Mutations in an antibody Fv against a putative transcriptional regulator from Cyanobacteriota

Target sequence: MPMINKVKSLVDARGISVYQFRKDTGVAQTTAYGLYNNPQHLPSIRVLERICDAYNIQPNDVVERVTWNQYQDIDSLA

Starting Fv: VH: EVQLVQSGAEVKKPGESLKISCKGSGYTFTKYWLGWVRQMPGKGLEWMGMIYPWDSETYYSEKFKVQVTISADKSISTAYLQWSSLKASDTAMYYCARRLPTNSDDYGYWGQGTLVTVSS VL: DIVMTQTPLSLSVTPGQPASISCRSSQSVLLDPNIDGLHWYLQKPGQSPQLLIYEASKRASGVPDRFSGSGSGTDFTLKISRVEAEDVGVYYCMQMLNDRGTFGQGTKVEIK

Modelled complex:
């Protein structure tokens, strides 16, 4: 089963901008916007660590295993 | 107090290797992007690249990406700029710089510079 | 690469008079809806560069209020309301869009 990132949900739930997310985590600009805009884009383990450290959260708060139908629905909406 | 202290001036010959350093103190070295900037004699500033010292994620200017290597040793809070084979055109002042405390895209803190002279 | 073009390249100013430096980018440097990734630096003679203005209009700590930045998108301006002798040096604009930085050519400011 494929995985997606939850960065958009994380950022939106906190009421912050992607710019603020980038400042909080130290994630590079292209990576931060890539994750926010594309749920099918996965963070590297090092990027995942930065996000978890910034917000004191677990990997499953940042990525999620989904069904193939859910994955394809995300792609069709993008 | 945030300080970036660079290694001393270098006089080299074409073809030699060189590694210059930038040591950060007064802050958590691994949490801030650190950049390198070149200034050729009598010329303007040129952005060379940057590194995130926690995991060594690195970005280069297209101009410099095959000419230099940017690295860091987080255990000693030190970043490096390295040439495998120097050219006379590498003669310049080299600065390291760190972003402001909010980790914005600007450079709020600068090292004192390292003068590199490459001559036959 | 994003090209940053400064005008003028040299400026001679009578002490106490205003100065204005223009910076134009080859493409928009907007990071977020209200955040322009455009920064201004001063390099005084014999010194390392120092940050003056970040994100187009925000003064760095310790920078006098006679320095102001404005503009958005592709066109930016640094203004010095009353030039002092200590303001002599080369002024650079700089952007960092897409994790790639570029500086303008520099504007040399002198006192006449």
């Amino acid at each position: 089963m494929p995985m997606i990132n939850k960065v958009k949900s994380l950022v939106d739930a906190r009421g912050i901008s992607v710019y603020q997310f980038r400042k909080d985590t130290g994630v590079a600009q292209t990576t931060a916007y890539g994750l926010y805009n594309n749920p099918q884009h996965l963070p590297s383990i090092r990027v995942l660590e930065r996000i978890c450290d910034a917000y004191n959260i677990q990997p499953n708060d940042v990525v999620e295993r989904v069904t193939w139908n859910q994955y394809q629905d995300i792609d069709s909406l993008a | 107090e945030v300080q970036l202290v660079q290694s001393g001036a270098e006089v080299k010959k074409p073809g030699e290797s060189l590694k210059i350093s930038c040591k950060g103190s007064g802050y958590t070295f691994t949490k801030y992007w650190l950049g390198w900037v070149r200034q050729m004699p009598g010329k303007g500033l040129e952005w060379m690249g940057m590194i995130y010292p926690w995991d060594s994620e690195t970005y280069y200017s297209e101009k410099f990406k095959v000419q230099v290597t940017i690295s860091a040793d987080k255990s000693i809070s030190t970043a490096y700029l390295q040439w495998s084979s120097l050219k006379a055109s590498d003669t310049a002042m080299y600065y390291c710089a760190r972003r402001l405390p909010t980790n914005s895209d600007d450079y709020g803190y600068w090292g004192q510079g390292t003068l590199v002279t490459v001559s036959s | 690469d994003i090209v940053m073009t400064q005008t003028p390249l040299s400026l001679s100013v009578t002490p106490g008079q205003p100065a204005s430096i223009s910076c134009r980018s080859s493409q928009s440097v907007l990071l977020d809806p209200n955040i322009d990734g455009l920064h201004w630096y001063l390099q005084k003679p014999g010194q390392s560069p120092q940050l003056l203005i970040y994100e187009a209009s925000k003064r760095a700590s310790g920078v006098p209020d006679r320095f102001s930045g404005s503009g958005s998108g592709t066109d930016f301006t640094l203004k010095i309301s009353r030039v002092e002798a200590e303001d002599v040096g080369v002024y650079y604009c700089m952007q960092m869009l897409n994790d790639r930085g570029t500086f303008g050519q520099g504007t040399k400011v002198e006192i006449k």

Binder residues carry the prefix H: (heavy chain) or L: (light chain), and target residues have none. Numbering is sequential along each chain. Nothing was measured at the bench: all structures and outcomes were computed.

The site on the regulator was mostly helical. Its Tyr19, Arg22, Lys23 and Tyr33 formed an aromatic and basic patch facing CDR-H3, CDR-L1 and CDR-L2. The stretch from Gly26 to Thr30 offered hydrogen bonds and packing surface to H:Trp33 and CDR-L3. Arg46, Glu49, Arg50 and Asp53 formed a patch of mixed charge facing CDR-H2. Each step was made on, and compared with, the best design so far, called the template.

Step 1 assessed L:N98T; the binder was predicted to underperform the template. L:Asn98, in CDR-L3, had made a backbone hydrogen bond to Gln29. Threonine has the same backbone atoms but branches close to them, which may have changed the loop's preferred shape. The variant could not be placed reliably on the target, so this remained an inference.

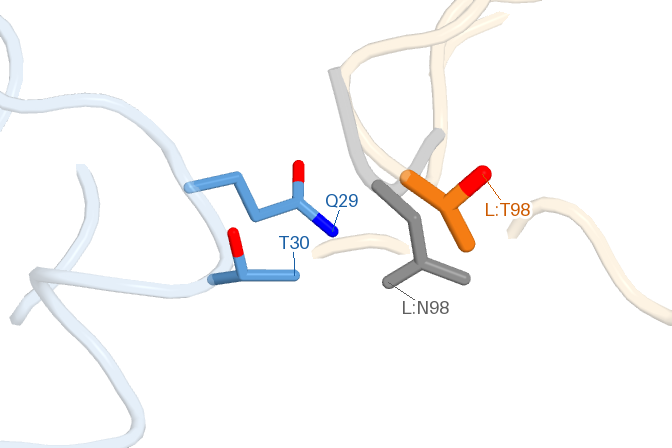
L:N98T beside target Gln29 and Thr30, with the old side chain in gray, the new one in orange and target residues in blue. Throughout, dashed lines are the polar contacts of just the one model drawn; the text follows the consensus of the predictions, so the two can differ.

In step 2, if the binder underwent L:L97D, its complex with the target was expected to form less readily. L:Leu97, also in CDR-L3, had only grazed Gln29, and the variant's binding position was uncertain. So faint a contact did not explain the loss; a charge may have been poorly tolerated within the loop itself.

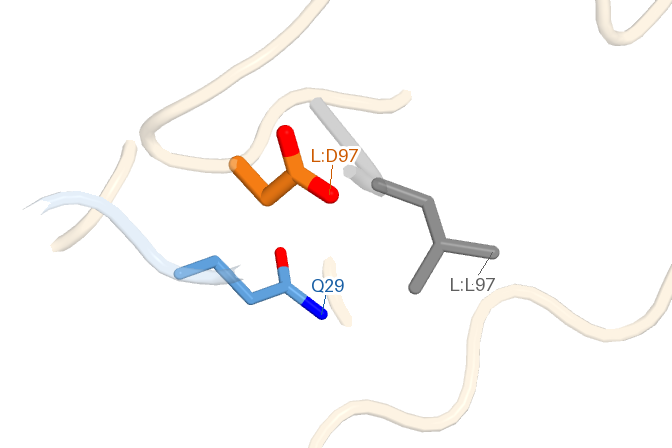
L:L97D near target Gln29, with the variant laid onto the earlier design's pose.

After H:D55S and L:L97I in step 3, the binder showed a large predicted loss in affinity relative to the template. H:Asp55, in CDR-H2, had formed a salt bridge with Arg50, rested against Arg46 and hydrogen-bonded to it through the backbone. L:Leu97 had been marginal to the interface. No dependable complex emerged. Serine cannot supply the salt bridge, which made it the likelier cause, but the two mutations were not separated.

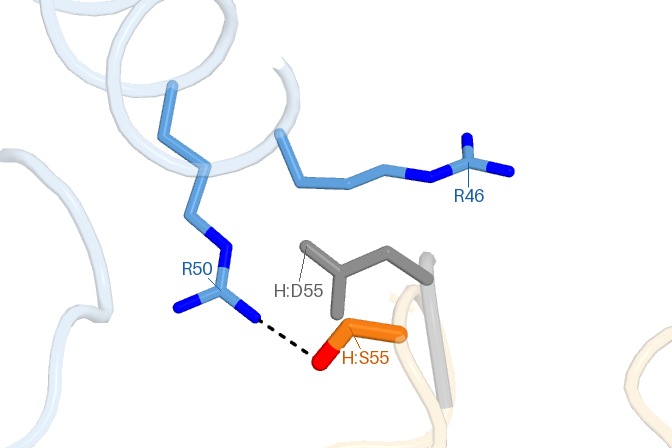
H:D55S with target Arg46 and Arg50.

In step 4, the computed affinity of the H:Y52K variant, set against the template, came out far behind. The ring of H:Tyr52, in CDR-H2, had lain against Gly26 and Arg50. The new contacts could not be established, but lysine probably both removed that flat packing surface and brought a positive charge toward an arginine.

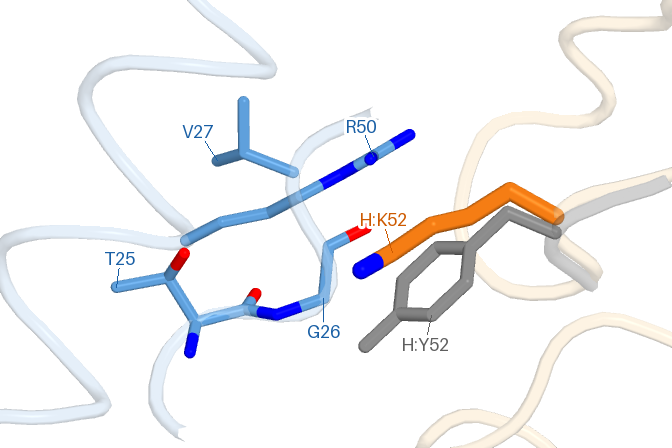
H:Y52K with target Thr25, Gly26, Val27 and Arg50, the variant overlaid on the earlier design's pose.

Step 5 assessed L:L97V; the binder was predicted to perform like the template. Valine brushed Gln29 just as leucine had. Taken with the aspartate result, this suggested that nonpolar character mattered more here than exact size. Leucine was retained.

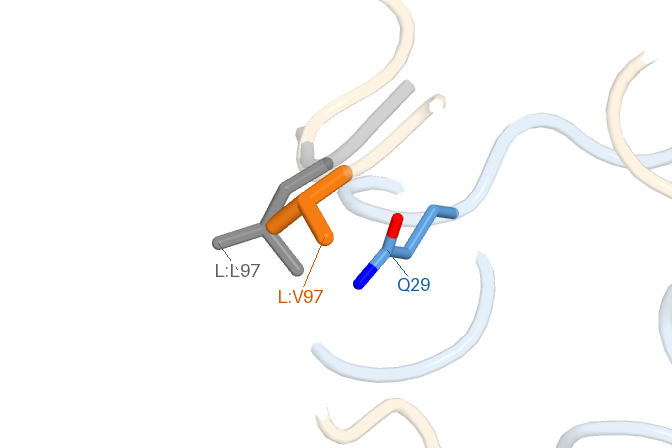
L:L97V next to target Gln29.

In step 6, if the binder underwent H:D55H and L:L97F, the complex was expected to form far less readily. Histidine removed the negative charge that had paired with Arg50, while phenylalanine added bulk where leucine had scarcely reached Gln29. With no trustworthy arrangement of the complex and neither mutation tried alone, the loss could not be divided between them.

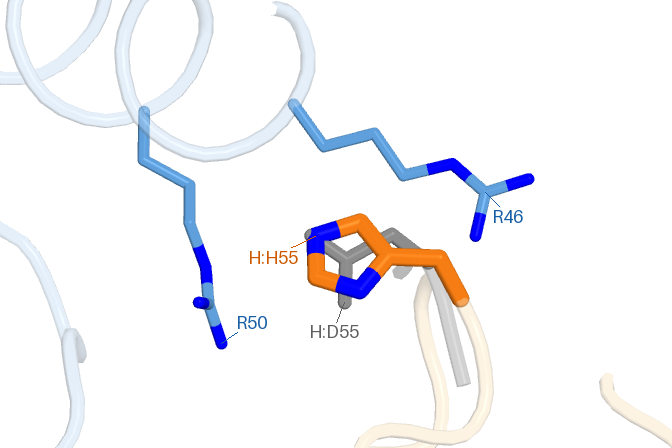
H:D55H with target Arg46 and Arg50.

After L:L31G in step 7, the binder showed a large loss in modelled affinity. L:Leu31, in CDR-L1, had packed against Tyr19 and made a backbone hydrogen bond to Tyr33. How the variant would sit was unclear. Glycine leaves no side chain to cover an aromatic ring, and its flexibility may also have loosened the loop.

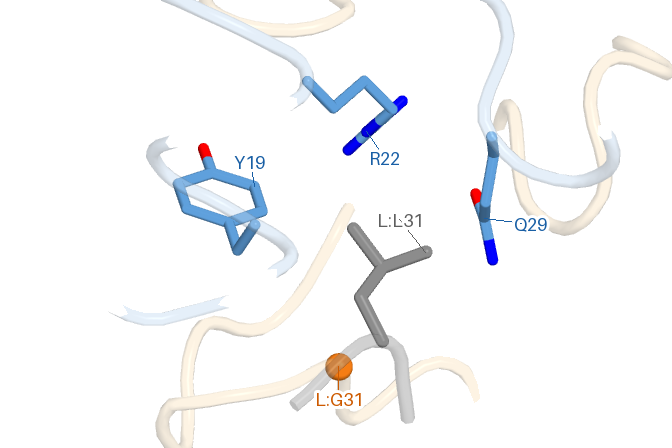
L:L31G among target Tyr19, Arg22 and Gln29.

In step 8, the predicted affinity of the H:D55L variant came out behind the template's. Leucine resembles aspartate in shape but cannot form its salt bridge with Arg50. Although no reliable contacts were obtained, this single mutation supported the inference that the position needed its negative charge. The starting Fv remained the template.

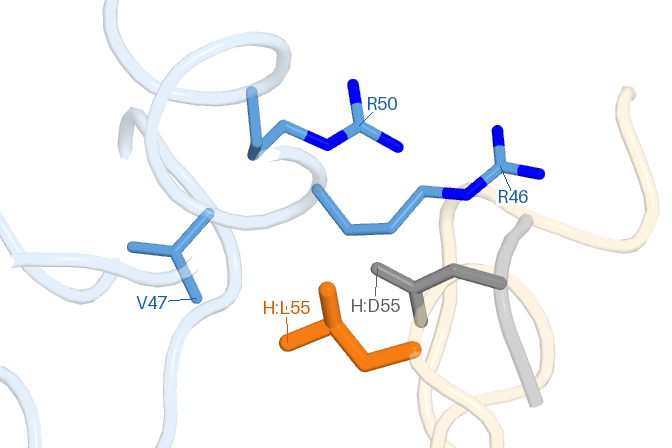
H:D55L with target Arg46, Val47 and Arg50.

Step 9 assessed H:S104P; the binder was predicted to outperform the template. H:Ser104, in CDR-H3, had only skimmed Tyr19 and Lys23, whereas proline packed against both and against Arg22. Nearby, H:Thr102 gained a backbone hydrogen bond to Lys23, H:Asn103 gained a hydrogen bond to Tyr19, and H:Arg99 no longer sat close to the like charge of Arg22. L:Asp32 lost its hydrogen bond to Ser17. The proline ring probably added nonpolar contact while holding the loop in a suitable shape. This variant became the template.

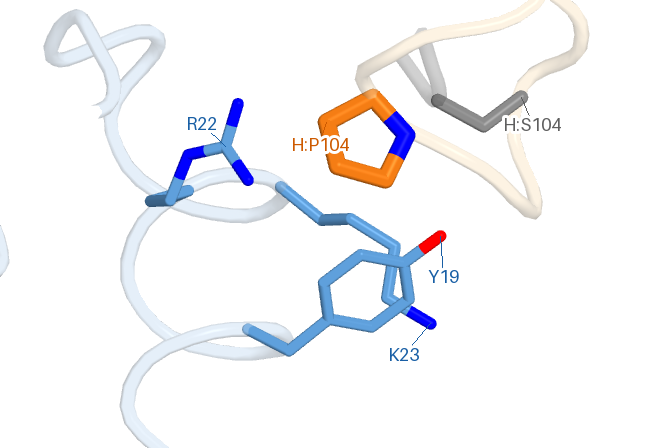
H:S104P with target Tyr19, Arg22 and Lys23.

In step 10, if the binder underwent H:P104E, the complex was expected to form less readily. Despite the basic residues nearby, glutamate made no salt bridge and replaced the proline's packing with a glancing contact at Lys23. The hydrogen bonds gained in step 9 disappeared, H:Arg99 again approached Arg22, and H:Glu57 stopped packing against Arg50. A new backbone hydrogen bond from H:Asn103 to Lys23 and contact between H:Asp105 and Tyr19 apparently did not compensate.

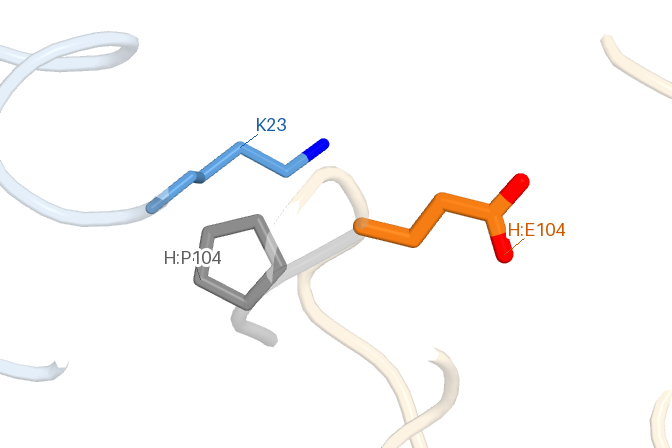
H:P104E near target Lys23, with the old binder laid onto the new pose.

After H:N103S in step 11, the binder showed a predicted gain in affinity over the template. The CDR-H3 asparagine had hydrogen-bonded to Tyr19, while serine only lightly met Tyr19 and Lys23. The contacts did not explain the gain, though a smaller side chain may have fitted more easily beside the proline. The mutation was carried forward.

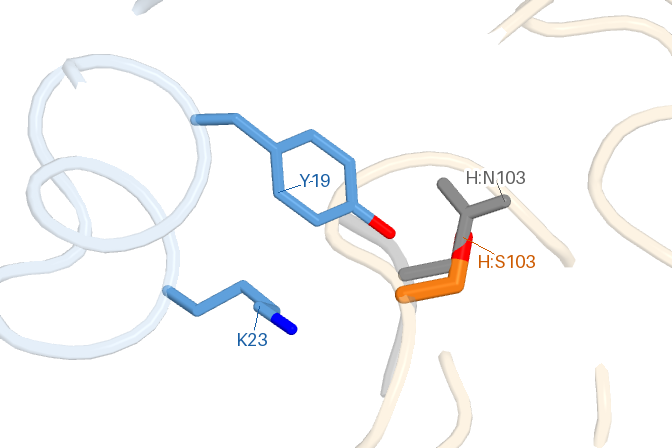
H:N103S with target Tyr19 and Lys23.

In step 12, the computed affinity of the H:D105S variant, set against the template, came out far behind. H:Asp105 had formed a salt bridge with Arg22, and serine kept no consistent contact with the target. L:Asp32 also lost its hydrogen bond to the Tyr19 backbone. The charge pair seemed to anchor CDR-H3 and perhaps helped to seat the light chain.

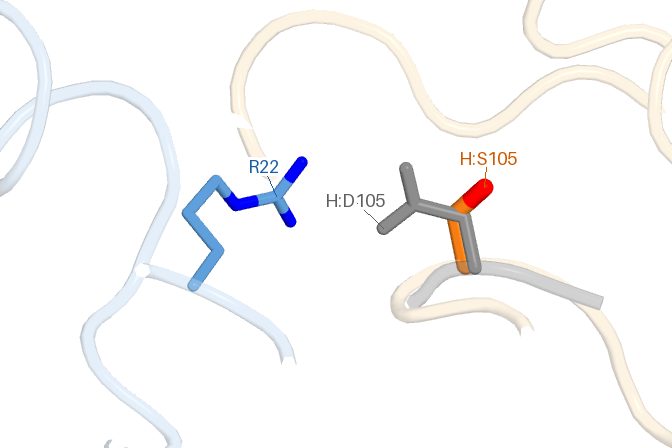
H:D105S next to target Arg22.

Step 13 assessed H:P104S; the binder was predicted to underperform the template. With H:Ser103 now beside it, the restored serine packed against Tyr19 and Lys23, made a backbone hydrogen bond to Tyr19, and hydrogen-bonded to Arg22, where proline had packed. However, the salt bridge between H:Asp105 and Arg22 was lost. The added hydrogen bonds apparently did not repay the loss of that pair and of proline's rigidity, and proline stayed.

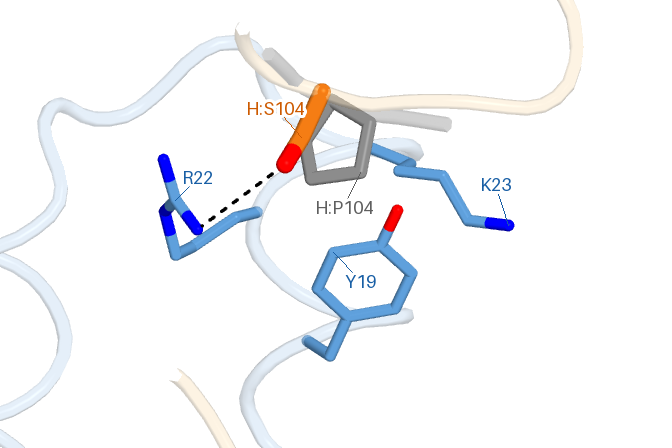
H:P104S with target Tyr19, Arg22 and Lys23.

In step 14, if the binder underwent H:W54R and L:D32E, the complex was expected to form more readily. In CDR-H2, H:Trp54 had hydrogen-bonded to Glu49, whereas arginine formed salt bridges with Glu49 and Asp53, matching the acidic part of that helix. In CDR-L1, glutamate kept the aspartate's hydrogen bonds to Tyr33 and the Tyr19 backbone, and its longer side chain packed against both tyrosines. L:Leu31 lost its backbone hydrogen bond to Tyr33. Either mutation or both could have produced the gain, and both entered the template.

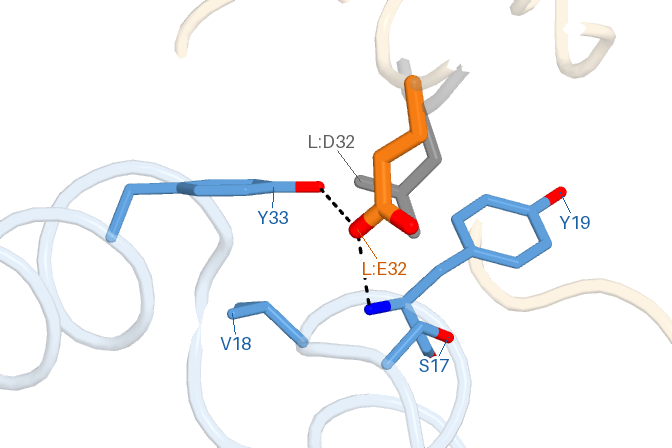
L:D32E with target Ser17, Val18, Tyr19 and Tyr33.

After L:L31I in step 15, the binder showed parity with the template in predicted affinity. Isoleucine kept the leucine's packing against Tyr19 and also reached Tyr33, without evident benefit. Set beside the glycine result, this suggested a need for nonpolar bulk that either isomer could meet. The mutation was not kept.

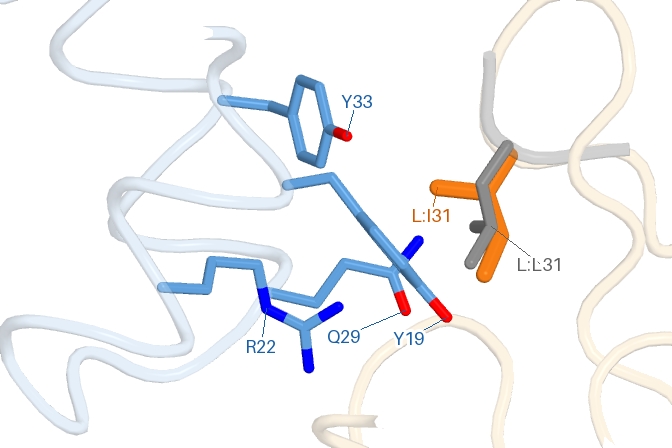
L:L31I among target Tyr19, Arg22, Gln29 and Tyr33.

The best design came from step 14 and carried H:W54R, H:N103S, H:S104P and L:D32E. It was predicted to bind far better than the starting Fv, and its interface was modelled with confidence.

Final Fv: VH: EVQLVQSGAEVKKPGESLKISCKGSGYTFTKYWLGWVRQMPGKGLEWMGMIYPRDSETYYSEKFKVQVTISADKSISTAYLQWSSLKASDTAMYYCARRLPTSPDDYGYWGQGTLVTVSS VL: DIVMTQTPLSLSVTPGQPASISCRSSQSVLLEPNIDGLHWYLQKPGQSPQLLIYEASKRASGVPDRFSGSGSGTDFTLKISRVEAEDVGVYYCMQMLNDRGTFGQGTKVEIK

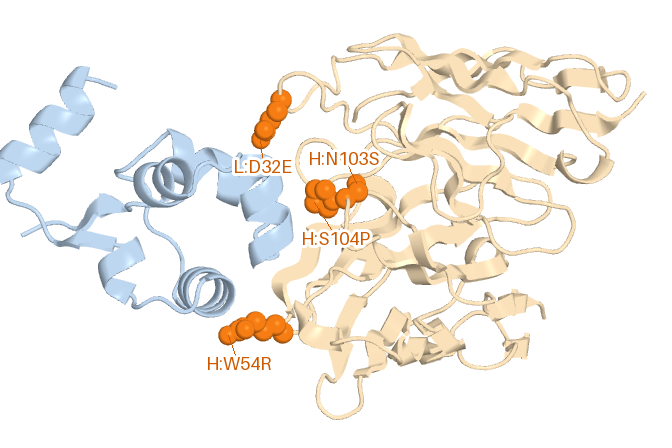
The final complex, with the target in pale blue, the binder in pale orange and the side chains that differ from the start as orange spheres.

Overall, the predictions favored charges matched to specific partners: aspartate at H:105 for Arg22 and at H:55 for Arg50. Arginine at H:54, facing Glu49 and Asp53, was favored jointly with glutamate at L:32, against Tyr19 and Tyr33. For packing, they favored tyrosine at H:52 over Gly26 and Arg50, leucine or isoleucine at L:31 against Tyr19, and proline at H:104 with a small serine before it. In CDR-L3, they preferred asparagine to threonine at L:98 and accepted leucine or valine at L:97. H:Trp33 and L:Asp99 hydrogen-bonded to the target backbone in both the starting and final designs but were never varied. The predictions argued against neutralizing either anchoring aspartate, stripping the side chain from L:31, or adding charge at H:52, H:104 or L:97, even where an opposite charge lay nearby.